A binder at this site has to cover exposed aromatic and aliphatic side chains while accommodating the charged ones around them. The target is the type VI lipoprotein IgE-like C-terminal domain-containing protein of a Chlamydiia bacterium. It presents Phe69 and Trp70 on a helix, Tyr45 and Val82 on strands, and Glu72, Lys80 and Lys87 nearby.

Target sequence: MNRMRLGICLLLFALVTSCTAQKQEETLTIQIRTTKSTNRGTPLYMIVKEATMAEYLLDDYHEIATQSFWKESEEKHLVKKVIIPGKTNKIVIDVPKKEGSMGLYFIFSNPGECWKYMIDQPQSKRVKVLLGEDQYEAINVYDG

Starting nanobody: EVQLVESGGGLVQAGGSLRLSCVASGITSISPLMAWYRQPPGNERDWVATIDDGGTDYADSVKGRFTVSRDNAKNTLYLQMNSLEPEDTATYYCWDNIRMIWGQGTLVTVSS

Folding the sequences together gives this model.
């Protein structure tokens, strides 16, 4: 009788573990459009990371650029992608279910003022970006 | 002074192979993000391949035939070019992202 009870407990534990392991994934979809003159014809990094408004406002170009070149991605859903001028890329990013924001950072070699952008509540959003020579020219965010 | 020097170019028959090297001098390490470009005669410089700590990427025209690699201990970037076609004829350049510098180029000529 005692061995049957132990077997039942292991089954229930396995079922609970299986249920909790099947988390719903939330995504952010980013489509990047470029021309041959984007970043004056050379590759650039796009960085996507979790950021509060306070963190985003304080994010400095030199600090973010250093992180993009020398540090690997960490636990904060940081994504680093190489953007090639003249190509269109579609990037799908897993994002936390919790409320929060994502910063998009474009590491242009000679950046204009439009090098970072904040997406509030990025879950299930689609973002279309047009990158110009030294800065982004347009960012449009859609539900869905 | 920091310089990138490409080598390994030359004349090769279609279907042949070449291995290009790009050696950096005047620095302790090449950038995490490096690229190969090529300039066909009379044309604009075109992207060929990139490499960084997350992996490699290739232009569609060379995918499966070319392989980019690096040896950080030697400050060297490589491009292995297999199954060469006449359309691969170009001057090949390496590019260092952080330093925003180009090498001098190495000429590859692929004959029919």

All structures and binding effects here are computed, not measured. Numbering is sequential along each chain. Every mutation is in the nanobody and is compared with the baseline, the best design so far.

## Round 1: Thr50 and Asn97

What happens with asparagine in place of Thr50 (CDR2) and aspartate in place of Asn97 (CDR3)? Thr50 grazes target Pro43, Val82 and Ile84; Asn97 grazes target Pro43, Tyr45 and Phe69.

Prediction: The pair is disfavored by the calculation. Contacts stay faint, and Asn50 misses Pro43. Added polarity may suit this largely nonpolar surface poorly, but either mutation could be responsible.

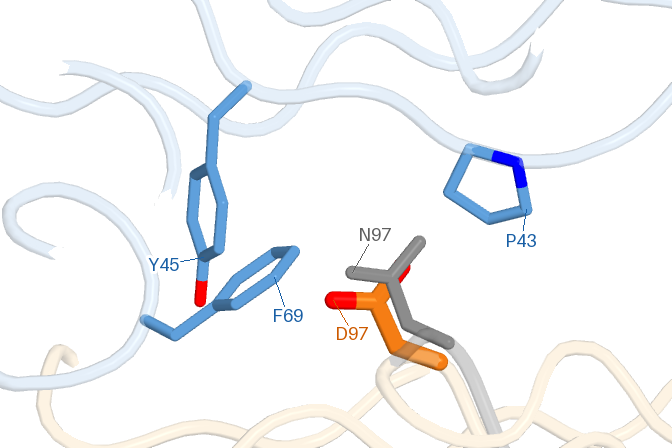
Aspartate (orange) in place of Asn97 (gray), with target Pro43, Tyr45 and Phe69 (blue). In every panel, a dashed line is a polar contact in that particular model; the description keeps to bonds found in a majority of the models.

## Round 2: Asn97 and Met100

What about proline in place of Asn97, at the edge of target Phe69, with leucine in place of Met100, which rests on target Ser109?

Prediction: A much weaker binder is expected, and no reliable complex emerges. Proline restricts the backbone and may distort CDR3, though this round cannot separate the mutations.

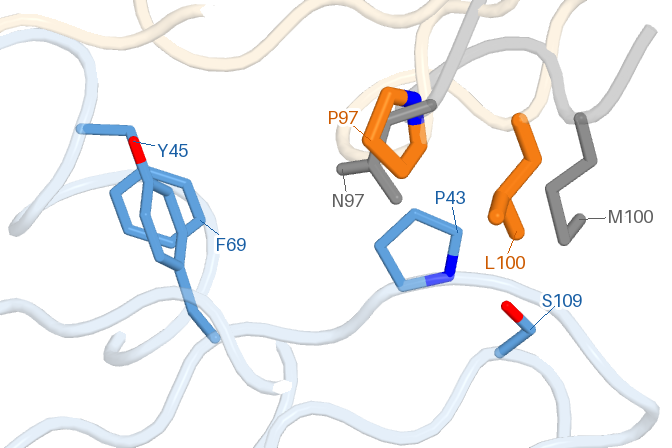
Pro97 and Leu100, with target Pro43, Tyr45, Phe69 and Ser109.

## Round 3: Ser29 and Leu33

How does CDR1 take tyrosine in place of Ser29 and serine in place of Leu33? Ser29 has no lasting contact, while Leu33 lies against target Tyr45 and Val82.

Prediction: Predicted affinity falls sharply, and the binding mode becomes uncertain. Losing leucine's hydrophobic contact is a plausible cause, but tyrosine may contribute.

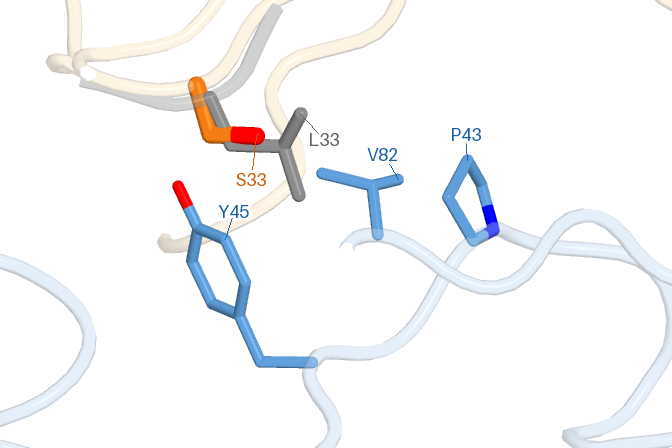
Ser33 overlaid on the baseline pose, with target Pro43, Tyr45 and Val82.

## Round 4: Asn97

What does glutamine in place of Asn97 do, where the original only brushes target Pro43, Tyr45 and Phe69?

Prediction: It is predicted to be strongly deleterious, leaving no dependable pose. The amide is kept and just one methylene added, which suggests little spare room here.

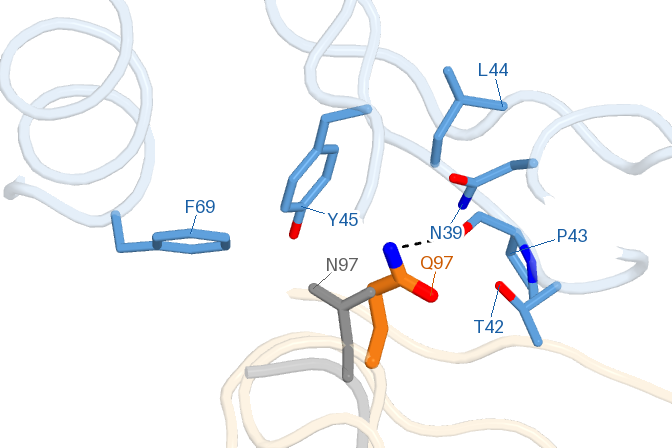
Gln97, with target residues including Pro43, Tyr45 and Phe69.

## Round 5: Leu33

What follows from glutamate in place of Leu33, the side chain covering target Tyr45 and Val82?

Prediction: The calculation strongly disfavors it and cannot place the nanobody with confidence. Burying a carboxylate against nonpolar groups probably costs too much in lost hydration.

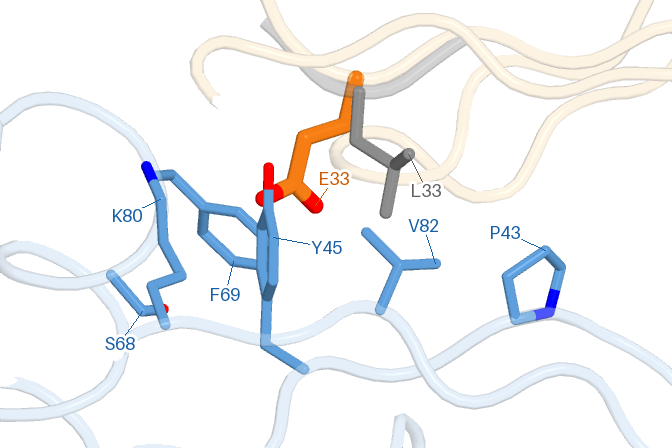
Glu33 overlaid on the baseline pose, with target residues including Tyr45, Phe69 and Val82.

## Round 6: Asp52

What is the effect of glycine in place of Asp52, a CDR2 residue hydrogen-bonded to target Tyr45?

Prediction: Predicted affinity drops steeply, with no trustworthy pose. Glycine has no side chain to make that bond and may also loosen the loop.

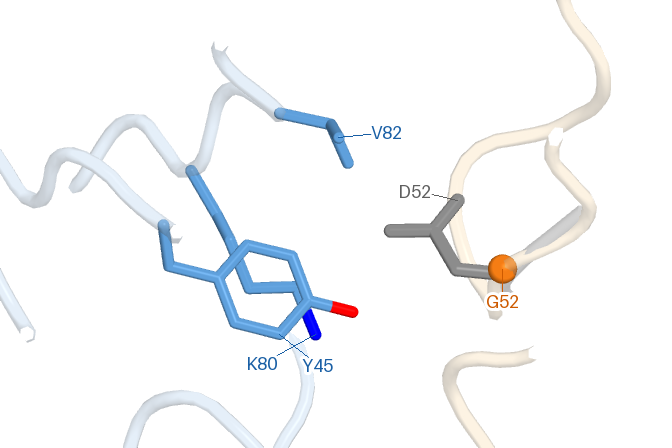
Gly52 overlaid on the baseline pose, with target Tyr45, Lys80 and Val82.

## Round 7: Leu33

How does isoleucine in place of Leu33 fare at the contact with target Tyr45 and Val82?

Prediction: This too is expected to be a far weaker binder, without a well-defined complex. Isoleucine is just as large and hydrophobic but branches nearer the backbone, so shape apparently matters too.

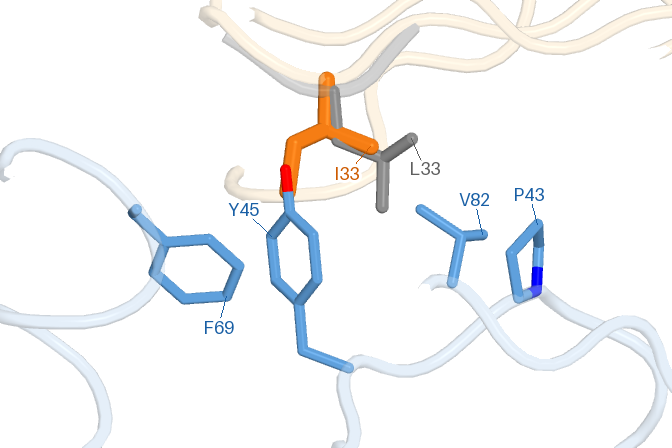
Ile33 overlaid on the baseline pose, with target Pro43, Tyr45, Phe69 and Val82.

## Round 8: Ser29

What comes of arginine in place of Ser29, which has no steady partner on the target?

Prediction: Predicted affinity rises, and this becomes the baseline. Arg29 lies against target Trp70, and the nanobody's Asp52 gains contact with target Val82. Arginine's reach and flat, charged tip probably suit the indole ring.

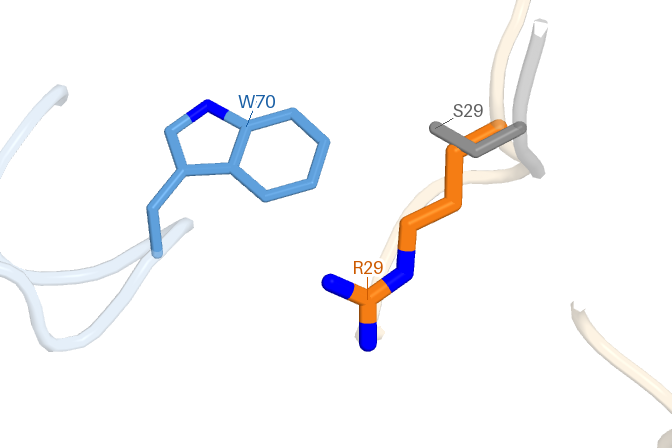
Arginine in place of Ser29, with target Trp70.

## Round 9: Asn97 and Ile98

What about glycine in place of Asn97 and alanine in place of Ile98? Asn97 skims target Pro43, Tyr45 and Phe69, while Ile98 presses on target Phe69 and Trp70.

Prediction: The pair is favored by the calculation and joins the baseline. Gly97 only brushes Phe69, Ala98 keeps both aromatic contacts, and the nanobody's Leu33 now reaches Phe69. Trimming CDR3 may let the helix settle closer, though the credit belongs to the pair.

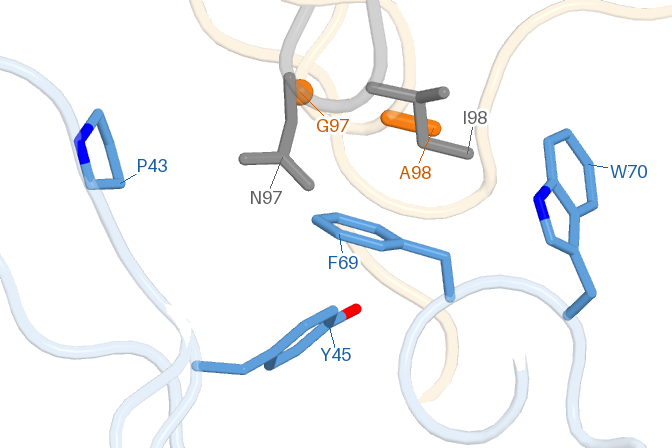
Gly97 and Ala98, with target Pro43, Tyr45, Phe69 and Trp70.

## Round 10: Ser31 and Thr50

What happens with arginine in place of Ser31 (CDR1) and isoleucine in place of Thr50? Ser31 lightly touches target Phe69 and Trp70; Thr50 grazes target Pro43, Val82 and Ile84.

Prediction: The combination is predicted to be strongly deleterious. Yet Ile50 engages all three neighbors, and salt bridges join Arg31 to target Glu72 and the nanobody's Asp53 to target Lys80. Its Pro32 loses target Trp70, hinting that CDR1 is displaced, but the contacts do not explain so large a fall.

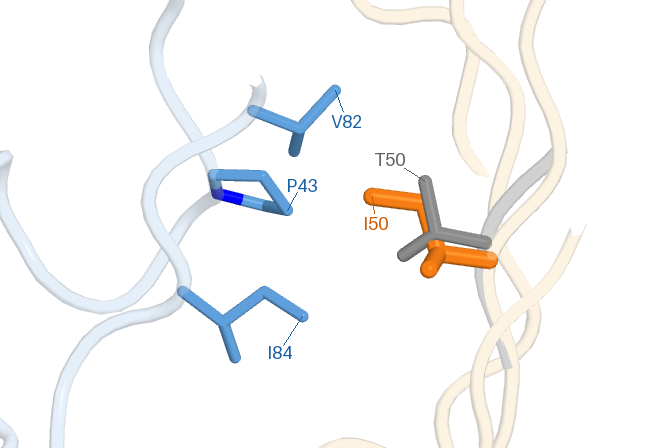
Isoleucine in place of Thr50, with target Pro43, Val82 and Ile84.

## Round 11: Met100

On its own, what does leucine in place of Met100 do at target Ser109?

Prediction: It is predicted to be neutral, and Met100 stays. Leucine keeps the contact. This points toward proline as the problem in round 2, although the baseline has since changed.

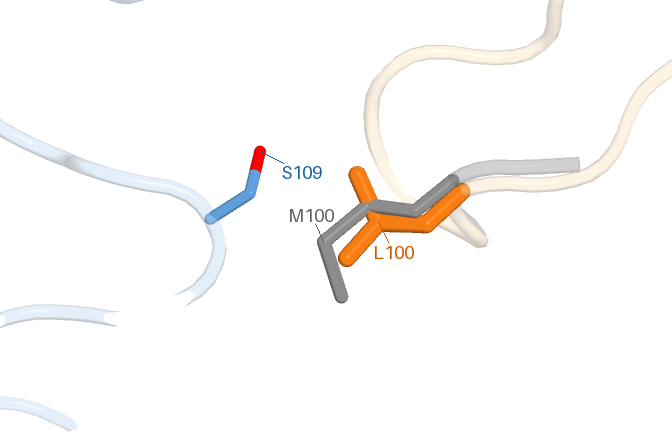
Leucine in place of Met100, with target Ser109.

## Round 12: Trp95 and Ala98

How does CDR3 respond to phenylalanine in place of Trp95, which covers target Thr42 and Pro43, and leucine in place of Ala98, which meets target Phe69 and Trp70?

Prediction: A weaker binder is expected. Both positions keep their partners, and the nanobody's Asp53 pairs with target Lys80. The smaller ring may cover less surface, or leucine may crowd the helix.

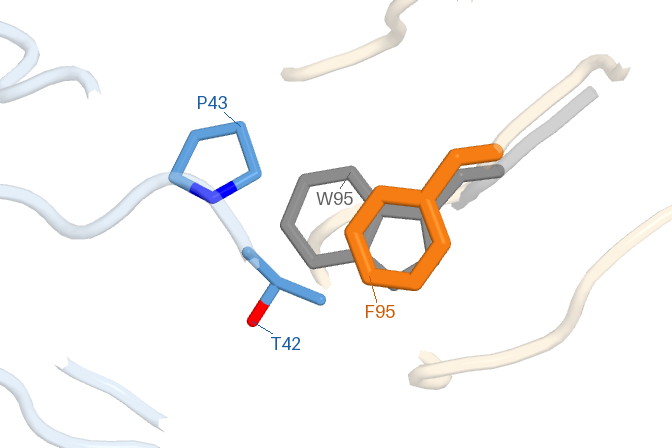
Phenylalanine in place of Trp95, with target Thr42 and Pro43.

## Round 13: Ala98

What results from valine in place of Ala98, against target Phe69 and Trp70?

Prediction: Predicted affinity falls greatly. Val98 touches both rings and the nanobody's Asp53 bridges to target Lys80, but its Leu33 loses Phe69. Since the bulkier leucine costs less in round 12, albeit with another mutation, branching near the backbone may be especially awkward.

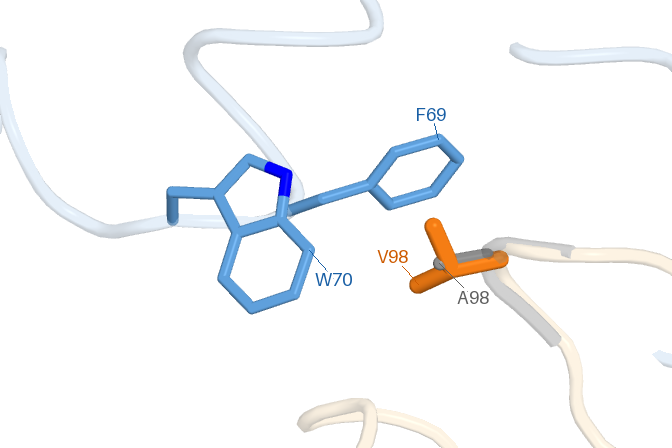
Valine in place of Ala98, with target Phe69 and Trp70.

## Round 14: Asp53 and Arg99

What about glutamate in place of Asp53 (CDR2) and tyrosine in place of Arg99 (CDR3)? In the baseline, Asp53 only just reaches target Lys80, and Arg99 leans on target Trp70.

Prediction: Predicted affinity hardly moves, and neither mutation is kept. Glu53 forms a salt bridge with Lys80, and Tyr99 retains Trp70. Water may compete with the charge pair, or the two effects may cancel.

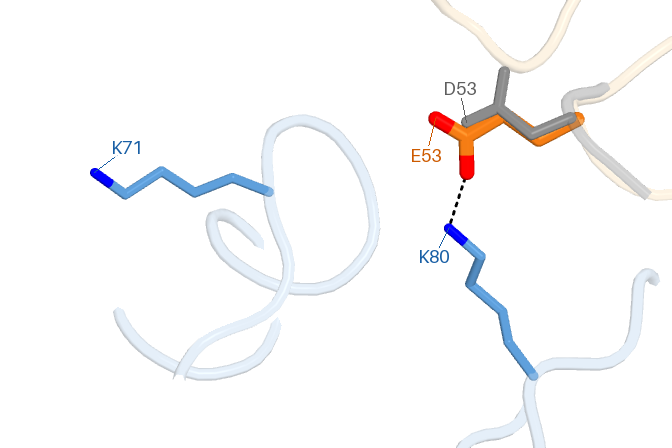
Glutamate in place of Asp53, with target Lys71 and Lys80.

## Round 15: Tyr58

What is the effect of arginine in place of Tyr58, a CDR2 residue in faint contact with target Lys87?

Prediction: The calculation shows no real preference, so the baseline stands. Arg58 has no lasting contact, suggesting a peripheral position.

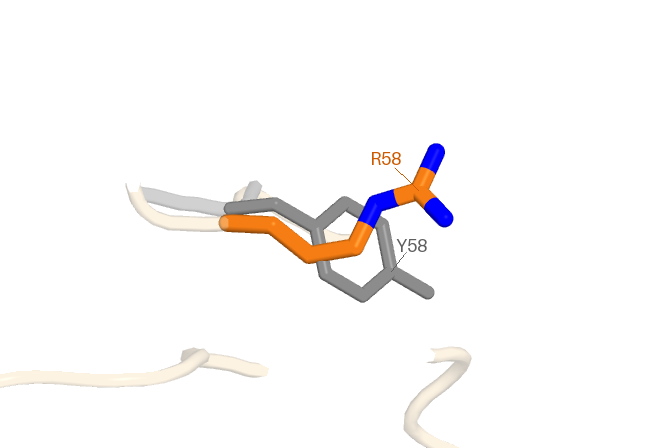
Arginine in place of Tyr58, with no target residue close enough to draw.

## Round 16: Arg99

How does valine in place of Arg99 fare beside target Trp70, which the arginine touches?

Prediction: The mutation is predicted to be neutral and is not kept. Valine loses the contact, so this position seems to contribute little.

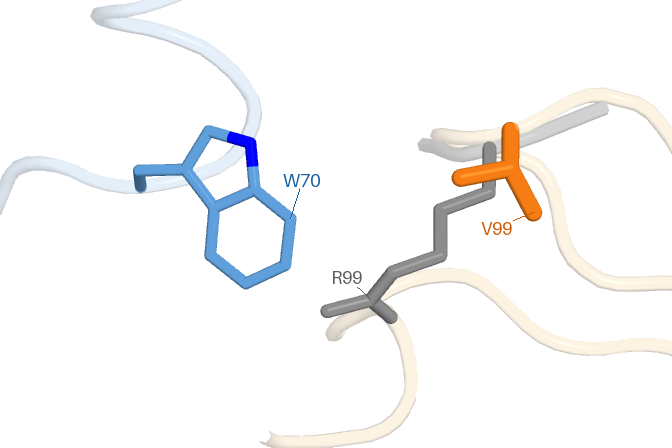
Valine in place of Arg99, with target Trp70.

## Round 17: Pro32

What follows from leucine in place of Pro32, which sits in CDR1 against target Phe69 and Trp70?

Prediction: A stronger binder is expected, and it becomes the baseline. Leu32 keeps both rings, adds target Lys71 and makes a backbone-to-backbone hydrogen bond with Phe69. Proline lacks an amide hydrogen, so supplying one plausibly helps.

Elsewhere in the nanobody, Arg29 hydrogen-bonds to the target's Trp70 backbone and Asp53 pairs with target Lys80. Asp52 loses its contact with target Val82, and Asp57 its salt bridge to target Lys87.

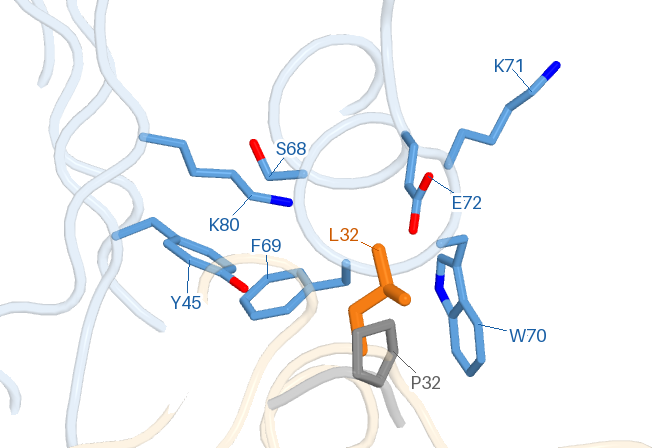
Leucine in place of Pro32, with target residues including Phe69, Trp70 and Lys71.

## The resulting design

The best design carries Arg29, Leu32, Gly97 and Ala98. It is expected to be a much stronger binder than the start, and its interface is modelled with confidence.

Final nanobody: EVQLVESGGGLVQAGGSLRLSCVASGITRISLLMAWYRQPPGNERDWVATIDDGGTDYADSVKGRFTVSRDNAKNTLYLQMNSLEPEDTATYYCWDGARMIWGQGTLVTVSS

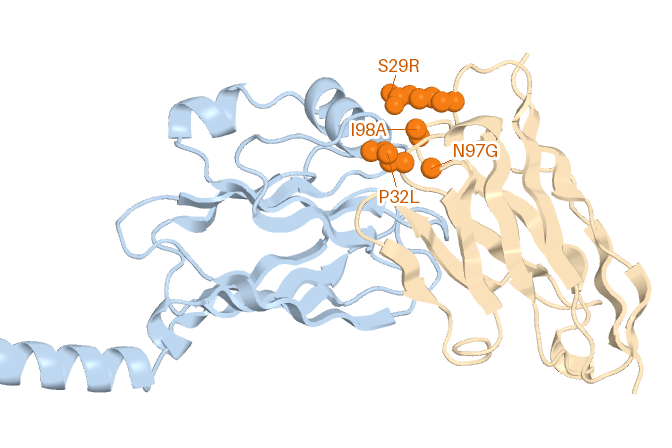
The final complex, with the target pale blue, the nanobody pale orange and mutated side chains as orange spheres.

## What the target wants

The predictions favor a close fit around target Phe69 and Trp70: arginine at nanobody position 29, leucine with its free backbone amide at 32, and the small glycine and alanine pair at 97 and 98. Against target Tyr45, they favor keeping hydrophobic Leu33 and hydrogen-bonding Asp52.

The nanobody's aromatics complete the modelled interface. Trp95 covers target Thr42 and Pro43, and the unvaried framework residues Tyr37, Trp47 and Trp102 meet target Gly41 to Pro43, Ile84 and Lys87. Nanobody positions 58, 99 and 100 tolerate the substitutions tried.

The predictions argue against charge or altered branching at nanobody position 33, glycine at 52, a longer side chain at 97 and valine at 98. Extra salt bridges are no guarantee of higher predicted affinity at this site.